User: The target is holo-[acyl-carrier-protein] synthase from Bacillota.

Target sequence: MYVGVDLVKIDRWERILEKFPARAEKIFTAEEIAHCEKKGKKRAESYAALWGAREAAGKALGIGIFGSAWQDAFVTWTKWGAPVLHLQGTFQKRAEQLGITDMSISISHEEHMAIAVVVMAGGRHDTDKD

Starting nanobody, numbered sequentially: DVQLVESGGGLVQPGGSLRLSCAASGRIDSLLSMGWFRQAPGKEREFIGAIILISDRTYYAVSEKGRFTISRDNSKNTLYLQMNSLRPEDTAVYYCAALDVVSNIRKVEKVDYWGQGTLVTVSS

Predicted structure:
């Protein structure tokens, strides 16, 4: 079982969105952006959480976010509003190497901080020492 | 239009240290990452390390483990490469780069802006 967690300052994302709005288009999918923008003035906490999701996914995979594309991890939502983590590219290849078959993500925020937690599990590992 | 100007290269003895600087100017507000590459004579340009401008997190090529440190000043206009325990095989032209991190940040062909380079020579 693999776990990653990341804490992200919401006001950092408030400043990024104000001063560097083009960065969101480079980092997030259109669906993620649409989700965040529905929040209006509270959009920054959603963006912070989605950045945290990428960091948490990289930590769970043991490779971090370097050497991957920003959208190698992305989030969609169920009809009940629950986040669903998706992998592609380098992150997907790493997950396959680790034998990961199931993933869960939880997102929360408190006044100043957003948190993303990613748990990954598989039936077996690529290491054959079991 | 981003301009990157490296400085701080020169001749240094084996075991020595050197700090390279990269001054960035122009429309730097849209950049997502910056980094350092080098090119030894007769070799392809290779990745050293990068910094993600959103988080200030750094990442290094495995081969540079523990010897090189990337940082930047509080103004965010200058990137540094601190190189310690230098060896003759570190002799190369060192390039500052601004990277498109939407894709693999280690690829030379994904770099949007290059500096002109600064020569580091390590010899006794």
């Amino acid at each position: 079982m693999y776990v990653g967690v990341d804490l992200v300052k919401i006001d950092r994302w408030e400043r990024i969105l104000e001063k560097f709005p083009a960065r969101a288009e480079k980092i997030f999918t259109a669906e993620e952006i649409a989700h965040c923008e529905k929040k209006g003035k509270k959009r920054a906490e959603s963006y912070a959480a989605l950045w945290g999701a990428r960091e948490a996914a990289g930590k769970a995979l043991g490779i971090g976010i370097f050497g991957s594309a920003w959208q190698d991890a992305f989030v969609t939502w169920t009809k009940w509003g629950a986040p669903v983590l998706h992998l592609q590219g380098t992150f997907q290849k790493r997950a396959e190497q680790l034998g990961i078959t199931d993933m869960s993500i939880s997102i929360s925020h408190e006044e100043h901080m957003a948190i993303a937690v990613v748990v990954m599990a598989g039936g077996r590992h690529d290491t054959d020492k079991d | 239009d981003v301009q990157l100007v490296e400085s701080g290269g020169g001749l240094v003895q084996p075991g020595g240290s050197l700090r390279l600087s990269c001054a960035a100017s122009g429309r730097i507000d849209s950049l997502l990452s910056m980094g350092w590459f080098r090119q030894a004579p007769g070799k392809e340009r290779e990745f050293i390390g990068a910094i993600i401008l959103i988080s200030d997190r750094t990442y290094y090529a495995v081969s540079e483990k523990g010897r090189f440190t990337i940082s930047r000043d509080n103004s965010k206009n200058t990137l540094y490469l601190q190189m310690n325990s230098l060896r003759p095989e570190d002799t190369a032209v060192y390039y500052c780069a601004a990277l498109d991190v939407v894709s693999n940040i280690r690829k030379v062909e994904k770099v949007d802006y290059w500096g002109q380079g600064t020569l580091v020579t390590v010899s006794s």

Every structure and binding effect here is computed rather than measured.

Would V102A in the nanobody help or hurt the interaction?

Model: It is predicted to help, and becomes the incumbent. In CDR3, valine rests against the target's K26 and W70. Alanine trades K26 for I27, keeps W70 and forms a backbone-to-backbone hydrogen bond with it. The smaller side chain probably lets the loop settle closer.

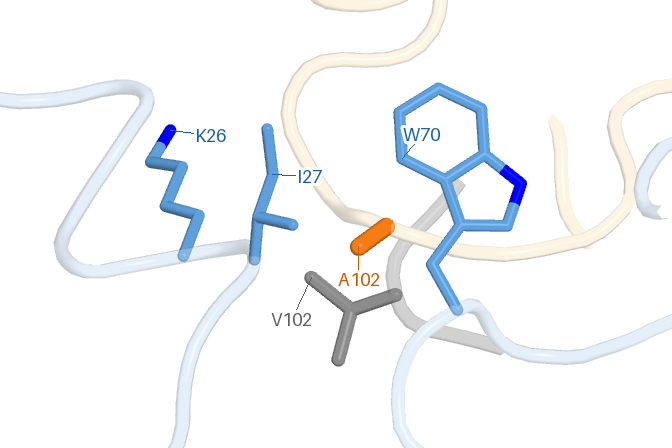
V102A beside target K26, I27 and W70, with the old side chain gray, the new one orange and target residues blue. These views use one predicted model apiece and draw its polar contacts as dashes; a bond that most other predictions lack is treated as absent in the text.

User: Does S103M reduce predicted binding?

Model: Yes, it does. This CDR3 serine only grazes target S68, A69 and W70, and methionine likewise just brushes G67 and S68. The longer hydrophobic chain seems to find nowhere to bury itself.

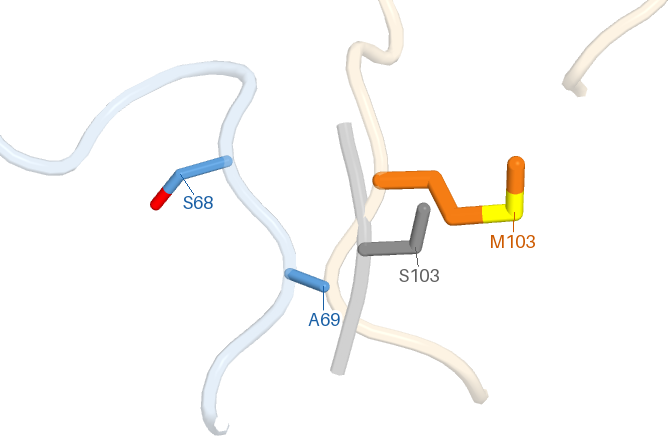
S103M beside target S68 and A69.

User: Is the R57K, A102W mutant predicted to bind more strongly?

Model: No, it appears to bind far more weakly, and cannot be placed reliably. The incumbent's R57, in CDR2, forms salt bridges with target D6 and E55. Lysine may not reach them, or tryptophan may overfill alanine's spot beside target I27 and W70.

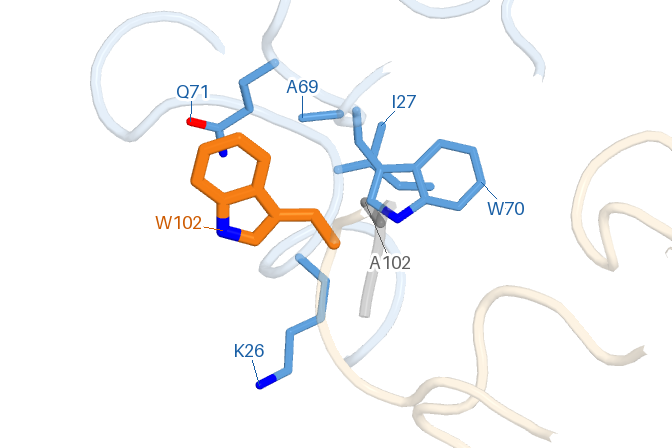
A102W near target K26, I27 and W70.

User: Would I105W help or hurt?

Model: Hurt, according to the model. Either CDR3 side chain contacts target F66, but with tryptophan the binder loses backbone hydrogen bonds from D100 to target K26 and from A102 to target W70. The bulky ring may displace the loop.

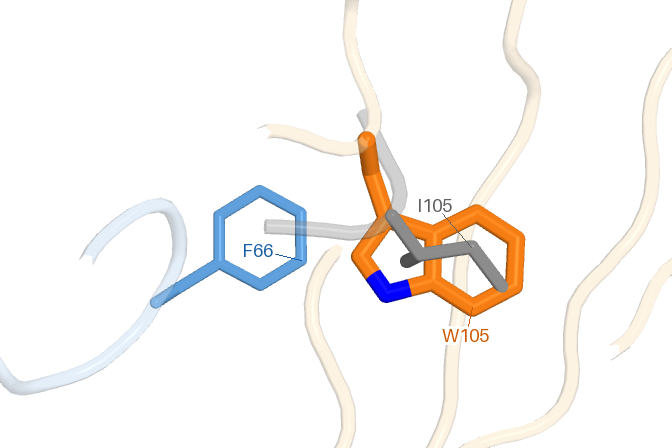
I105W beside target F66.

User: Does S30D reduce binding?

Model: No, predicted binding holds, and the incumbent stays. The CDR1 serine skims target R23 and K26, while aspartate lies against K26. Despite the opposite charges, no salt bridge appears.

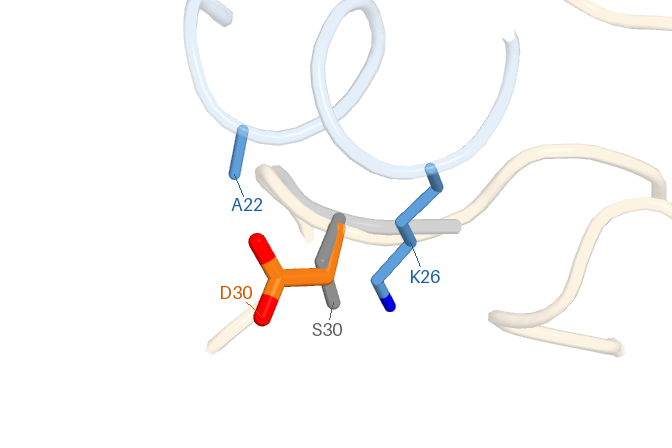
S30D beside target A22 and K26.

User: Is the I54L, R106S mutant predicted to bind more strongly?

Model: No, it appears much weaker, with no dependable arrangement. In the incumbent, CDR2's I54 nestles among target W13, I16, I27 and W51, and CDR3's R106 leans on target F66. Leucine's different branching or serine's short reach could be responsible.

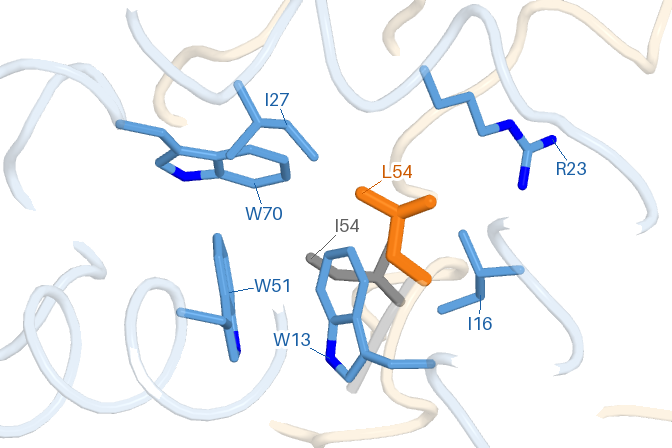
I54L among target W13, I16, I27 and W51.

User: Would L31D with D56Q help or hurt?

Model: They are predicted to hurt badly, leaving the binder's placement uncertain. The incumbent's L31, in CDR1, makes a backbone hydrogen bond to target R23, and D56, in CDR2, forms a salt bridge with target R12. Neutral glutamine cannot keep that charge pairing, though replacing leucine with an acid may also cost something.

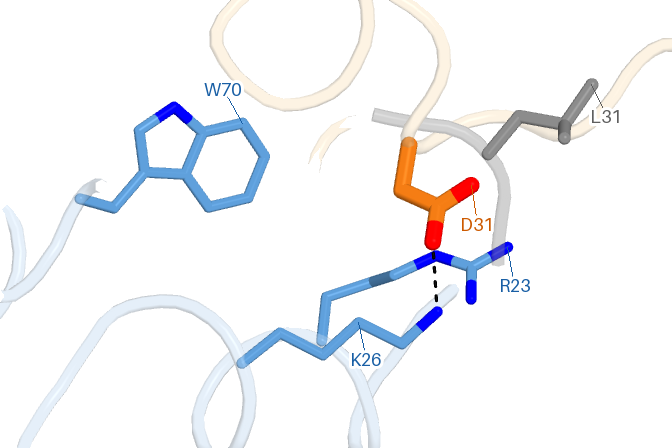
L31D near target R23, K26 and W70.

User: Does A102I with N104Y reduce binding?

Model: Yes, predicted binding drops sharply, and no trustworthy complex emerges. The incumbent's A102 sits against target I27 and W70, and its N104 against target G67. Both substitutions enlarge CDR3 side chains, so crowding is plausible at either.

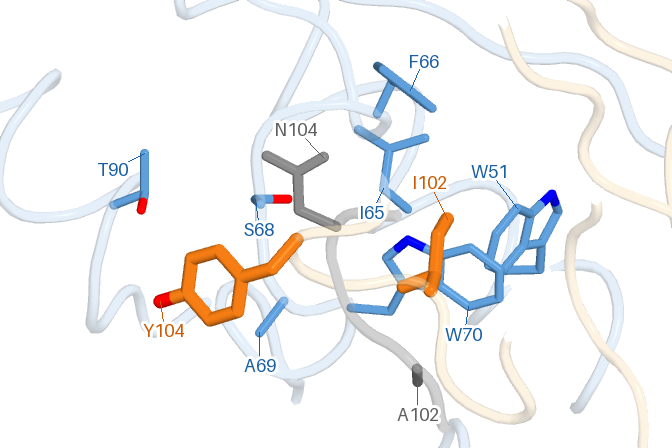
A102I and N104Y laid onto the incumbent's pose, near target I65, F66, S68 and W70.

User: Is D29L predicted to bind more strongly?

Model: No, it appears comparable and is not kept. Both residues at this CDR1 position touch target F20 and make a backbone hydrogen bond to target R23, suggesting that the negative charge is dispensable.

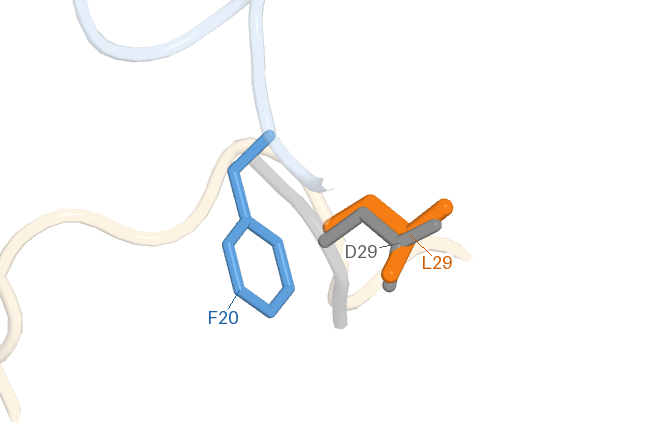
D29L beside target F20.

User: Would I52N help or hurt?

Model: It is expected to hurt. This CDR2 isoleucine contacts target W51 and W70, whereas asparagine keeps only W70, and the binder's I54 also loses target I16. A polar amide probably suits these aromatic rings poorly, and new CDR3 hydrogen bonds do not compensate.

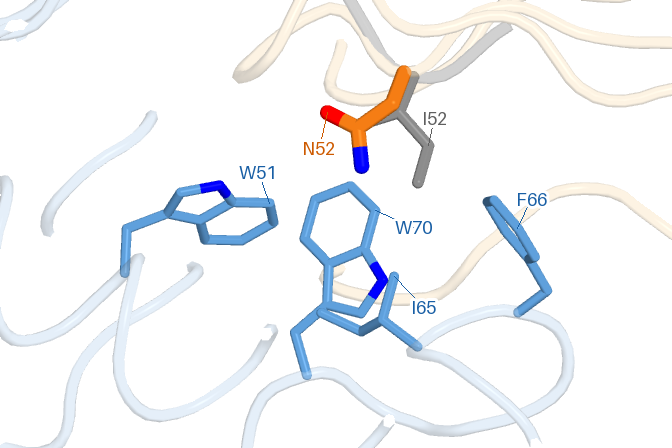
I52N near target W51, F66 and W70.

User: Does S55G reduce predicted binding?

Model: Yes, greatly, although this CDR2 serine makes only glancing contact with target R12, W51 and E55. Glycine just brushes R12, and the binder loses both D56's salt bridge to R12 and A102's backbone bond to target W70. Glycine's flexibility may unsettle the loop.

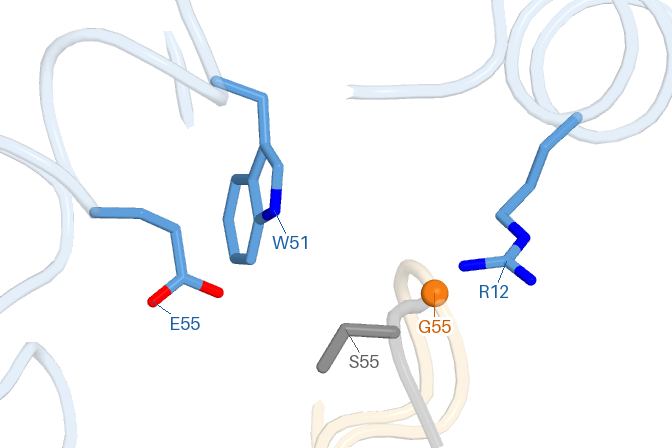
S55G near target R12, W51 and E55.

User: Is the D29A, S103R mutant predicted to bind more strongly?

Model: Yes, it appears stronger and becomes the incumbent. A29 retains aspartate's contacts with target F20 and R23, while R103 rests on target A69, which serine hardly reached. The binder's N104 gains hydrogen bonds to the backbone of target I65 and F66, and F66 now meets binder I52 instead of F47 and R106. Neither substitution can be credited alone.

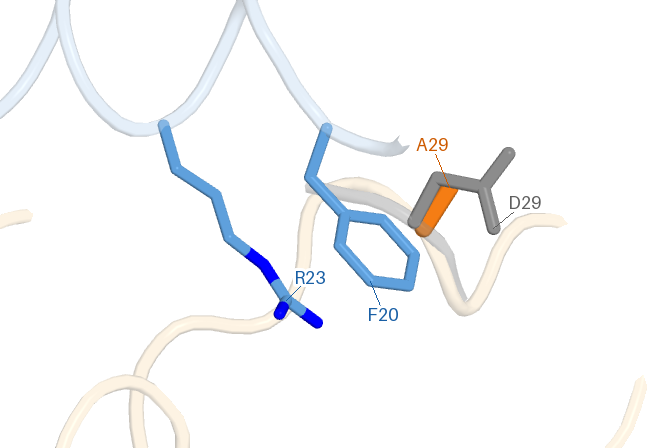
D29A beside target F20 and R23.

User: Would S55R help or hurt?

Model: Hurt, in the prediction. Where serine makes little contact, arginine forms salt bridges with target D6 and E55 and a hydrogen bond to target L7's backbone. These gains do not explain the result; fitting such a large residue may carry a hidden cost.

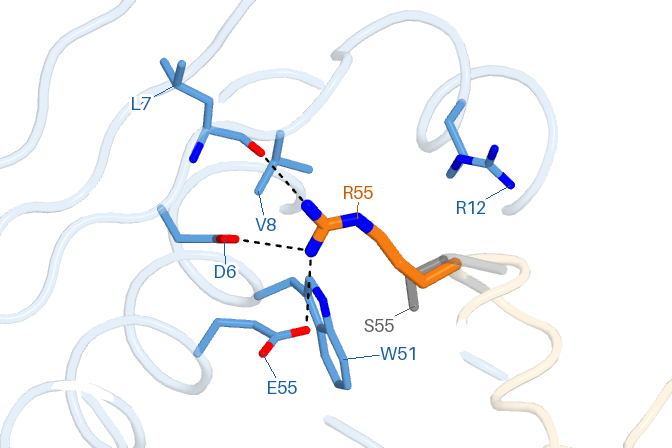
S55R near target D6, L7, W51 and E55.

User: Does I54V reduce binding?

Model: No, it increases predicted binding, making this mutant the incumbent. Valine touches the same target residues as isoleucine: W13, I16, R23, I27 and W51. Binder S55 now meets target W51, and binder N104 bonds to target S68's backbone. Shedding one carbon may allow a snugger fit.

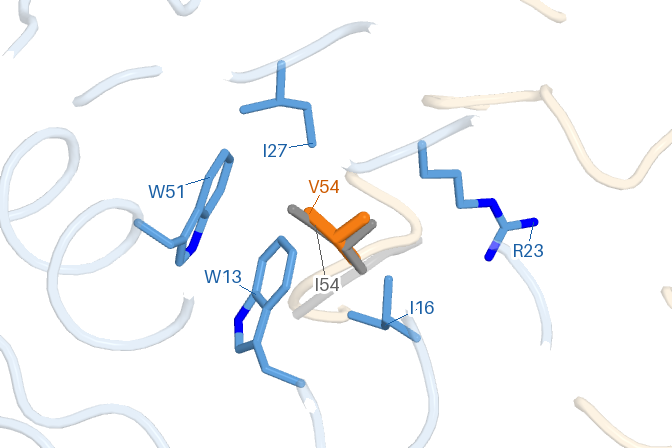
I54V among target W13, I16, R23, I27 and W51.

User: Is S30T predicted to bind more strongly?

Model: No, it appears similar, so serine stays. Both residues lie against target K26, and threonine's extra methyl finds no new partner.

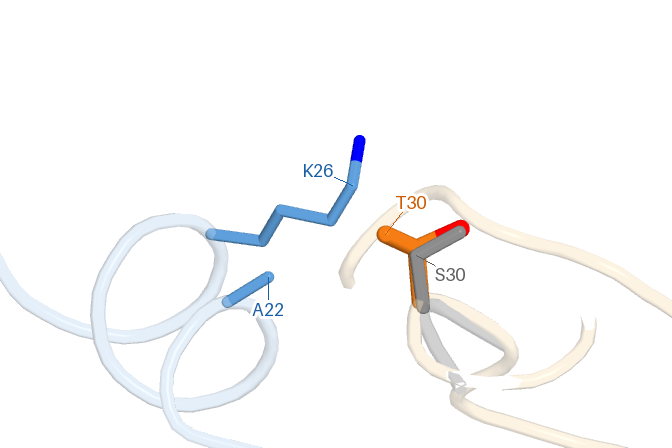
S30T beside target A22 and K26.

User: Would L53I with S55G help or hurt?

Model: They are predicted to hurt severely. In CDR2, L53 contacts target R23 and S55 contacts target W51, and both contacts fade in the mutant. S55G is very damaging alone in an earlier incumbent, making it the likelier cause, though L53I may contribute.

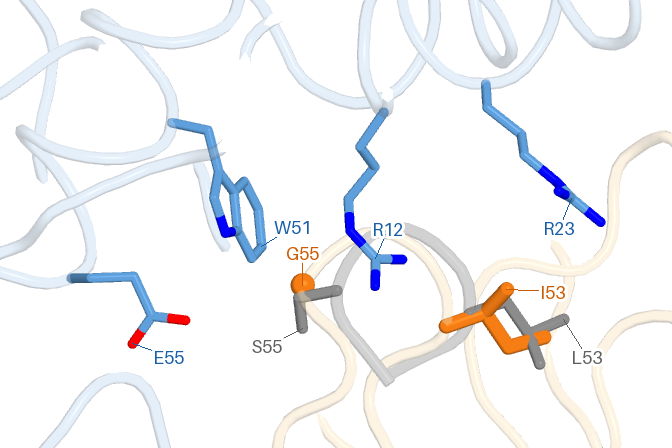
L53I and S55G near target R12, R23, W51 and E55.

User: Does L32Y with I52V reduce binding?

Model: Yes, modeled binding falls steeply, and the mutant has no convincing placement. The incumbent's L32, in CDR1, fits against target R23, K26, I27 and W70, and its I52 against target W51, F66 and W70. Tyrosine may be too large, or valine too short.

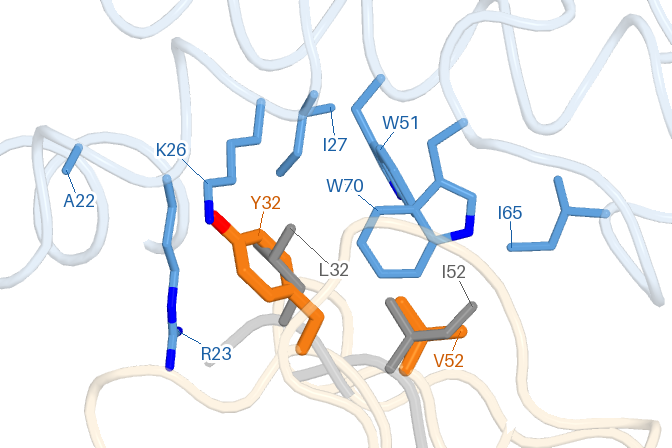
L32Y and I52V near target R23, K26, I27, W51 and W70.

User: Which design comes out best overall?

Model: The one carrying D29A, I54V, V102A and S103R: DVQLVESGGGLVQPGGSLRLSCAASGRIASLLSMGWFRQAPGKEREFIGAIILVSDRTYYAVSEKGRFTISRDNSKNTLYLQMNSLRPEDTAVYYCAALDVARNIRKVEKVDYWGQGTLVTVSS

It is predicted to bind far better than the start, with moderate confidence in the modeled interface.

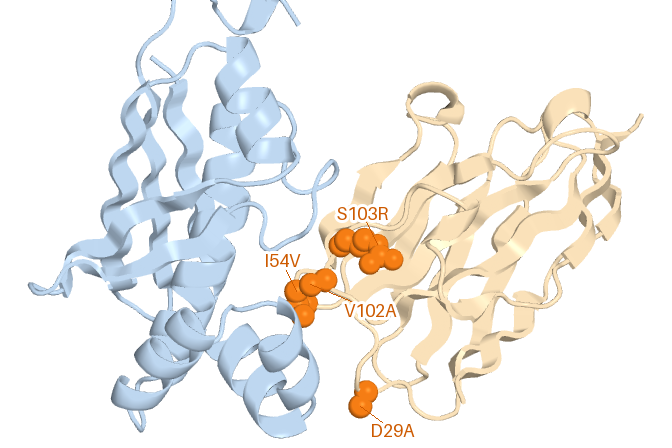
The final complex, with the target pale blue, the binder pale orange and the side chains changed from the start as orange spheres.

User: What does this target want from a binder?

Model: The predictions favor compact aliphatic side chains against its aromatic, hydrophobic surface. Binder L32 and A102 meet target I27 and W70, binder I52 spans target W51, F66 and W70, and binder V54 fits among target W13, I16, I27 and W51.

Around that core, the favored design pairs an acid at 56 with target R12 and arginine at 57 with target E55. It keeps serine at 55, and asparagine at 104 to hydrogen bond with the target's loop backbone. Binder positions 29 and 30 are tolerant, while arginine at 103 is supported only alongside A29.

The predictions disfavor glycine or arginine at 55, asparagine at 52, methionine at 103 and tryptophan at 105. Extra bulk at 32, 102 and 104 also looks risky, though that evidence comes mainly from paired substitutions.